Engineer: The target is a Roadblock/LAMTOR2 domain-containing protein from Desulforapulum autotrophicum.

Target: MMDWVLSICSAMGRVKGVDQYILVDSRGNILAHQMEKPESISPLVHSCGRRLSALGGENFIHAVFLRKNNRNLLIFPVGIYHLGVIKQAGMENAQVADAVMECLNRHSAKGA

Starting binder: NLSKKEKKIIKKYIKDTEKKAKEIVKETLEEIAEKGEAPDFKPPFDIDKDIEVKAIPNISPKELLKKIKKLN

Co-folded model of the target and the binder:
Amino acid sequence: MMDWVLSICSAMGRVKGVDQYILVDSRGNILAHQMEKPESISPLVHSCGRRLSALGGENFIHAVFLRKNNRNLLIFPVGIYHLGVIKQAGMENAQVADAVMECLNRHSAKGA
Amino acid sequence: NLSKKEKKIIKKYIKDTEKKAKEIVKETLEEIAEKGEAPDFKPPFDIDKDIEVKAIPNISPKELLKKIKKLN
Repeated sequence: MMDWVLSICSAMGRVKGVDQYILVDSRGNILAHQMEKPESISPLVHSCGRRLSALGGENFIHAVFLRKNNRNLLIFPVGIYHLGVIKQAGMENAQVADAVMECLNRHSAKGA
Repeated sequence: NLSKKEKKIIKKYIKDTEKKAKEIVKETLEEIAEKGEAPDFKPPFDIDKDIEVKAIPNISPKELLKKIKKLN
């Protein structure tokens, strides 16, 4: 059991501006979620996250904002996994991204 | 501290990386939509309206600059 993954998931529901979330592993399997239709989002989170990790390697984290049909999906790397976040209406993308990254950094204290 | 020139080099590299990332996201959306796996995200996709990417450095600015210089 990955304690830091469980810690992140338990905290993600309390991050300001996060409406829904999904965590997808490196194979595309849903590890955790708080989302109504996780199967409609997981392929996108996985495919975008995987290809963006290949682009930036370990030098960059790519926060992706997809705006279609009044949906705002943000995608973040979490180690070898991928986090998708549906943003609450009325929040700015940058504000929510900063809050998510702060949460991820706080709970990702690996060996420090 | 980084000079104004060094900060400009980093800023340009980040912007170029974000541009590449937006193209990758668009390509991925088109592939997934073609397979019918993303019913809420149907073509056509407008890269300027539908997609935004922020590339956040995961290493220090000095390390990033060192890597940028190595690419040149």

Analyst: All structures here, and all judgments that a mutation strengthens, weakens or preserves binding, are computed rather than measured.

Engineer: What do E37Y and E63K do? The binder's loop residue Glu37 contacts target Pro43, while Glu63, in its second helix, has no steady partner.

Analyst: The mutant ranks higher and becomes the incumbent, the base for further mutations. Tyr37 only grazes target Glu39, Ser40 and Pro43, and Lys63 finds no lasting partner, so their contacts don't explain the gain.

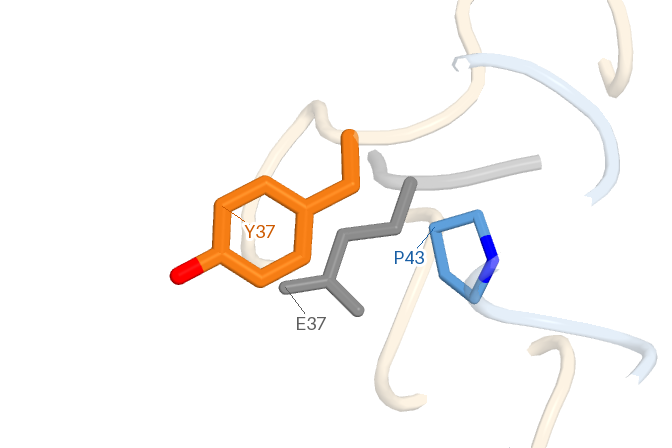
E37Y beside target Pro43, with the old side chain gray, the new one orange and target residues blue. Each close-up shows one of several predicted models, with close polar atoms joined by dashes; the discussion ignores those that don't recur across predictions.

Engineer: And T28M with N58K? Thr28, in the binder's first helix, hydrogen-bonds to target Arg51; loop residue Asn58 contacts target Glu58 through Ile61.

Analyst: The ranking is about level, so the incumbent stays. Met28 trades the hydrogen bond for packing against target Leu44 and Arg51, and Lys58 keeps a backbone bond to target Asn59. Gains and losses may cancel.

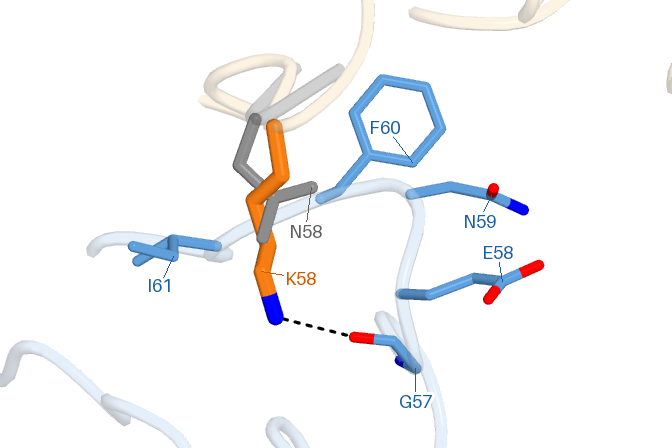
N58K with target Gly57 through Ile61.

Engineer: What about V25P and F45Y? Helical Val25 touches target Cys48 and Val64, and loop residue Phe45 meets target Lys68.

Analyst: A large predicted loss, with no reliable bound structure. Proline may disrupt the helix, though its effect isn't isolated.

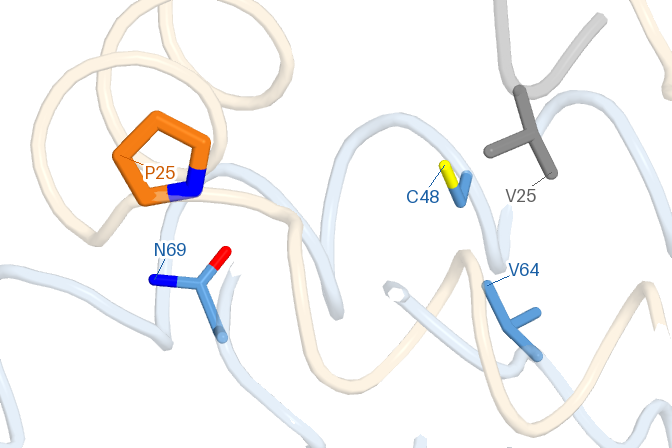
V25P overlaid on the incumbent's pose, near target Cys48 and Val64.

Engineer: Take I24M, E31S, I32Y and D40Q. Ile24 touches target Arg51, Leu52 and Leu55, and Ile32 target Pro43 and Leu44. Glu31 and Asp40 form salt bridges with target Arg51 and Lys37, respectively.

Analyst: That ranks far worse, and its placement is uncertain. Removing two salt bridges while reshaping two hydrophobic contacts may be too disruptive.

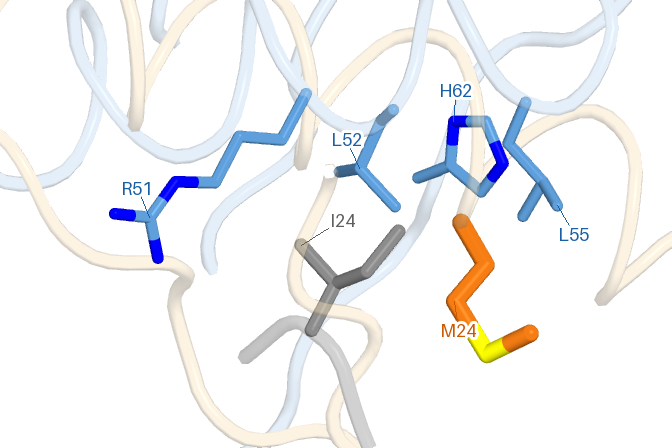
I24M overlaid on the incumbent's pose, near target Arg51, Leu52 and Leu55.

Engineer: How about A21L, E52L, K54Q and N58S? Helical Ala21 skims target Leu52, Leu55 and His62. Glu52, Lys54 and Asn58, along and just beyond the binder's strand, pair backbones with target Phe65, Ala63 and Asn59.

Analyst: It is expected to be a much weaker binder. Leu21 reaches both target leucines, but the backbone bonds to Phe65 and Ala63 vanish, as does a salt bridge to target Arg67. Loosened strand pairing is a plausible cause.

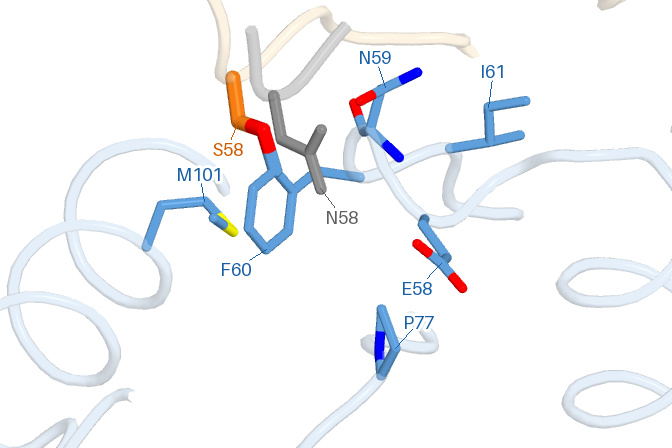
N58S with target Glu58 through Ile61.

Engineer: And D40L with F41V? In the binder's loop, Asp40 bonds to target Lys37 and Asn69, while Phe41 nestles against target Ile41, Leu44, Leu66 and Asn69.

Analyst: Far inferior by the score, with no dependable pose. Valine may be too small for that hydrophobic patch, and losing the acid could also matter.

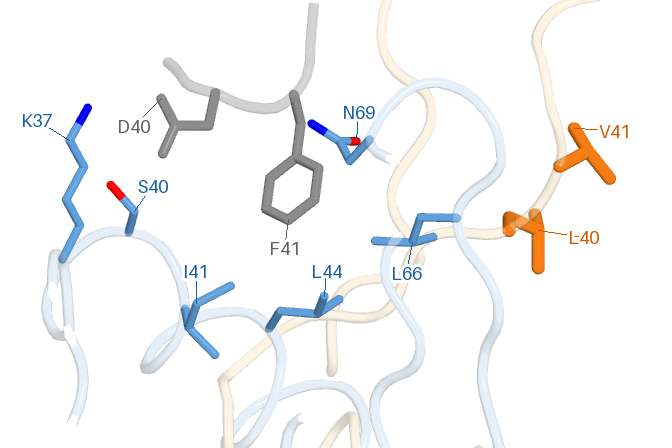
F41V and D40L overlaid on the incumbent's pose, near target Lys37, Ile41, Leu44 and Leu66.

Engineer: What of A21F, I24A, L29M and K54Q? Ala21 and Ile24 face target Leu52 and Leu55, Leu29 touches target Leu44, and Lys54 pairs with target Ala63.

Analyst: It ranks much lower. Phe21 gains broad contact, and Met29 and Gln54 retain their partners, but Ala24 hardly reaches the target. Lost packing there, or crowding by Phe21, may be responsible.

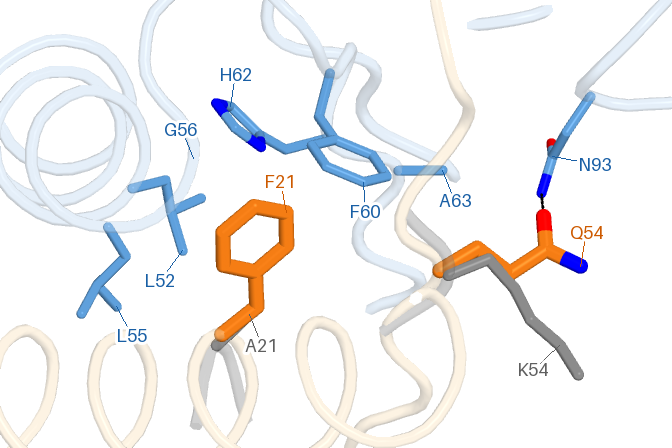
A21F and K54Q with target Leu52, Leu55, Phe60, His62, Ala63 and Asn93.

Engineer: Consider A21S and P44E. Ala21 makes only glancing contacts, and loop residue Pro44 bonds through its backbone to target Lys68.

Analyst: The predicted loss is large. Ser21 hydrogen-bonds to target His62, but target Lys68 loses both that backbone bond and its salt bridge with binder Asp50. Proline's rigidity may have organized the loop.

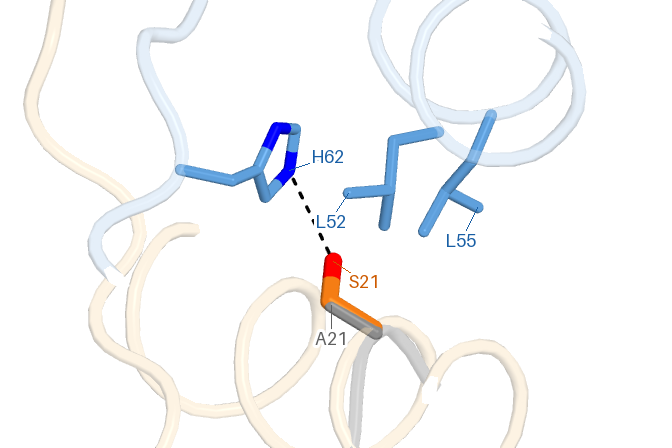
A21S with target Leu52, Leu55 and His62.

Engineer: What about D40E and K54N? Asp40 bonds to target Lys37 and Asn69, and Lys54 to target Ala63.

Analyst: This ranks better, and both mutations carry forward. Glu40 keeps the Asn69 bond and switches its salt bridge to target Arg71; Asn54 preserves strand pairing and touches target Phe65. Glutamate's longer reach may help, but either mutation could contribute.

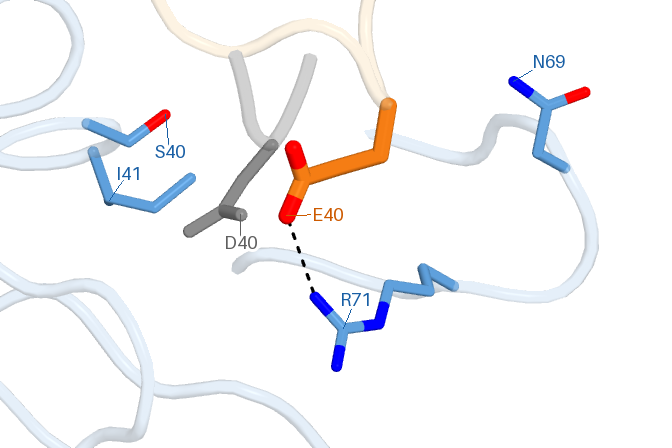
D40E with target Ser40, Ile41, Asn69 and Arg71.

Engineer: And F45I with P57L? Phe45 rests against target Lys68, and Pro57, ending the binder's strand, against target Phe60.

Analyst: Predicted binding is essentially unchanged, and the incumbent stays. Both replacements keep those partners, suggesting that other hydrophobic side chains can serve.

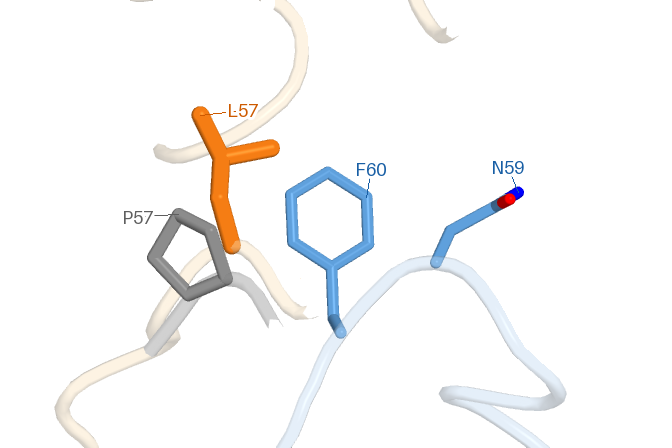
P57L with target Asn59 and Phe60.

Engineer: Suppose P57L comes with I32F. Pro57 touches target Phe60, and helical Ile32 target Pro43 and Leu44.

Analyst: That ranks lower. Leu57 keeps its partner and Phe32 adds target Ser47, but binder Glu27 and Ala38 lose bonds to target Arg51 and Ser40. The ring may displace its neighbours.

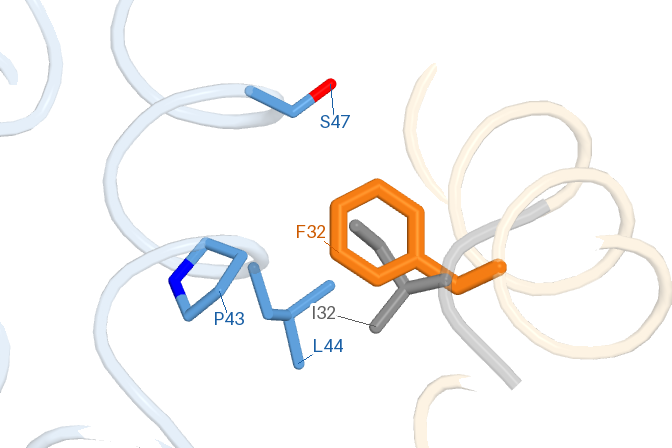
I32F with target Pro43, Leu44 and Ser47.

Engineer: How do T17V, F41Y, I56E and L64G fare? Helical Thr17 and Leu64 touch target Phe60, Phe41 occupies the patch around target Leu66, and Ile56 pairs with target Ile61.

Analyst: The mutant is inferior by the score. Val17 and Gly64 leave Phe60, Glu56 loses the Ile61 pairing, and Tyr41 leaves Leu66 while bonding to target Arg71's backbone. Any of these losses could matter.

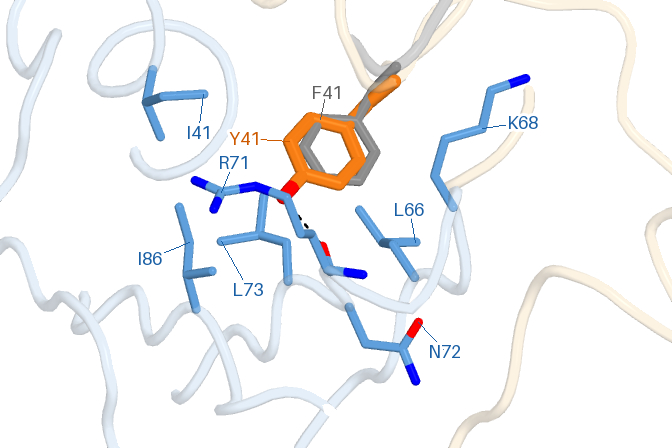
F41Y with target Leu66, Lys68, Arg71 and Leu73.

Engineer: And K20Y with T28A? Helical Lys20 lies against target Leu55, and Thr28 hydrogen-bonds to target Arg51.

Analyst: A weaker binder is expected. Tyr20 keeps its partner, but Ala28 lacks the hydroxyl for that bond. Met28 lost it too without a net penalty, so alanine's small size or Tyr20 may contribute.

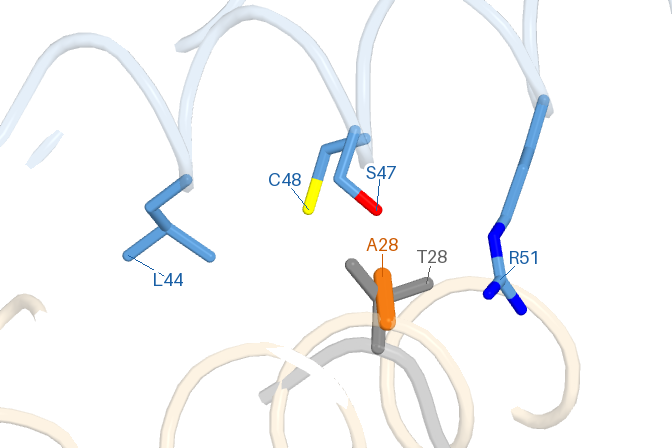
T28A with target Ser47, Cys48 and Arg51.

Engineer: What about K20E, I32F, A55L and P57L? Lys20 touches target Leu55, Ile32 target Pro43 and Leu44, and strand residues Ala55 and Pro57 target Phe60.

Analyst: A predicted gain, and all four join the incumbent. Those contacts persist, Phe32 adds target Ser47, and binder Leu55 adds target His62. I32F with P57L ranked lower, so K20E, A55L or both make the difference. Leucine may fill space that alanine left empty.

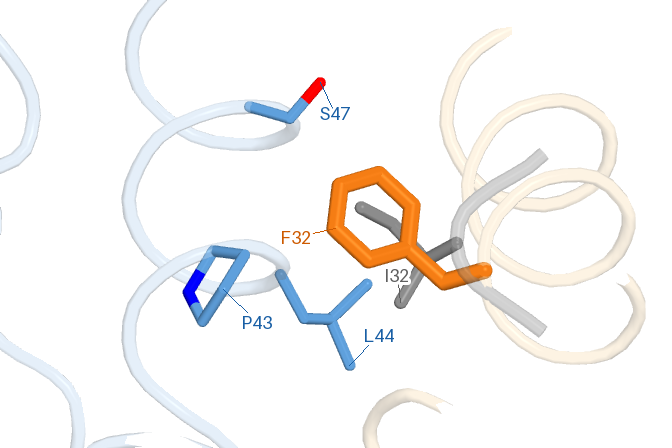
I32F beside target Pro43, Leu44 and Ser47.

Engineer: Then F41W and K63I? Phe41 now contacts target Leu66, Lys68 and Leu73, and Lys63 forms a salt bridge with target Glu58.

Analyst: It ranks far lower. Trp41 adds target Ile41 and Arg71, but Ile63 loses the bridge. Tryptophan's bulk or the missing charge may outweigh the added contact.

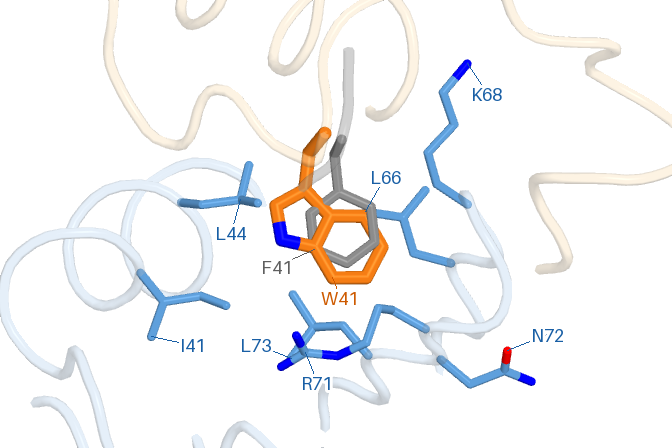
F41W with target Ile41, Leu66, Lys68, Arg71 and Leu73.

Engineer: Consider T28I, E40K, F41Y and I51M. Thr28 bonds to target Arg51, Glu40 to target Asn69 and Arg71, and both Phe41 and Ile51 touch target Leu66.

Analyst: This is expected to bind much more weakly. Met51 keeps its contact, but Ile28 loses the hydrogen bond, Lys40 disengages, and Tyr41 touches only target Ile41. Repulsion between Lys40 and target Arg71 may help dislodge the loop.

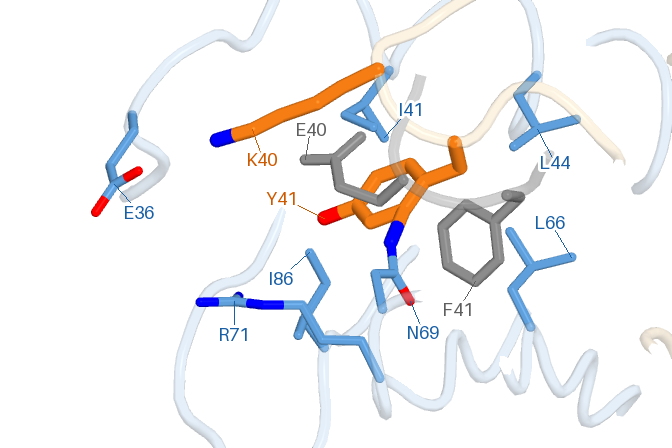
F41Y and E40K with target Ile41, Leu66, Asn69 and Arg71.

Engineer: And Y13M with L55R? Helical Tyr13 touches target Phe60, and binder Leu55 target Phe60 and His62.

Analyst: It ranks much worse. Met13 keeps its partner, while Arg55 abandons both of its own for a salt bridge with target Asp98, probably a poor exchange for hydrophobic packing.

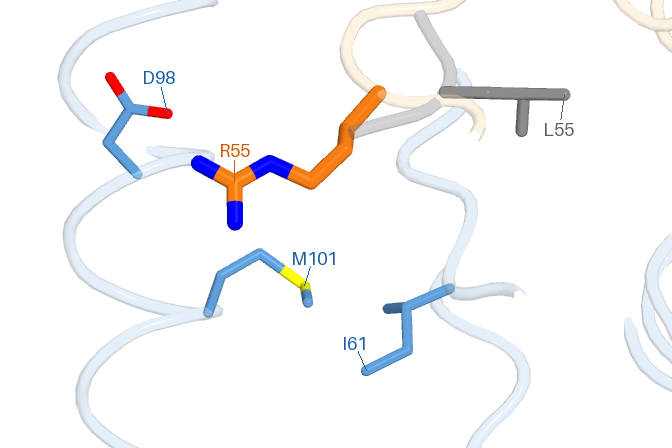
L55R with target Ile61, Asp98 and Met101.

Engineer: Which design is best overall?

Analyst: The incumbent carrying K20E, I32F, E37Y, D40E, K54N, A55L, P57L and E63K, which ranks far above the start.

Final binder: NLSKKEKKIIKKYIKDTEKEAKEIVKETLEEFAEKGYAPEFKPPFDIDKDIEVNLILNISPKKLLKKIKKLN

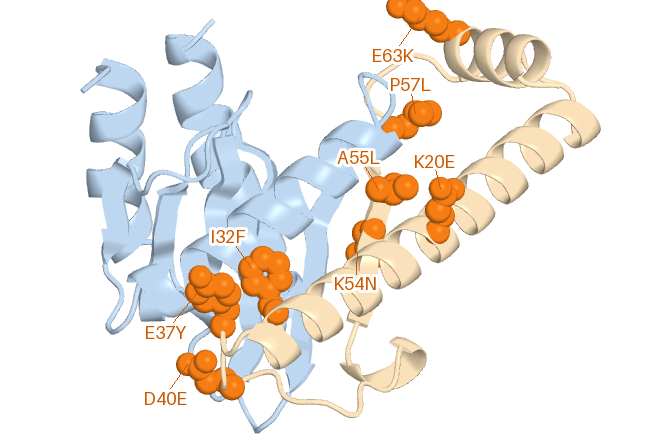
The final complex, with the target pale blue, the binder pale orange and changed side chains as orange spheres.

Engineer: What does this target want from a binder?

Analyst: The predictions favor a hydrophobic helix face, with binder Ile24, Val25, Leu29 and Phe32 covering the target's helical surface from Pro43 to Leu55, while binder Thr28 and Glu31 offer polar partners to target Arg51. Alongside, binder positions 50, 52, 54, 56 and 58 pair backbones with the target from Arg67 to Asn59, and hydrophobic side chains at 13, 14, 55 and 57 surround target Phe60. They also favor an acid at binder 40 near target Arg71, phenylalanine at 41 against target Leu66, and possibly lysine at 63 near target Glu58.

They argue against proline within the first helix, disturbing the strand pairing, replacing binder Ala21, Ile24, Phe41 or Pro44, and positive charge at binder 40 or 55. These preferences are inferences, since every mutant combines several mutations.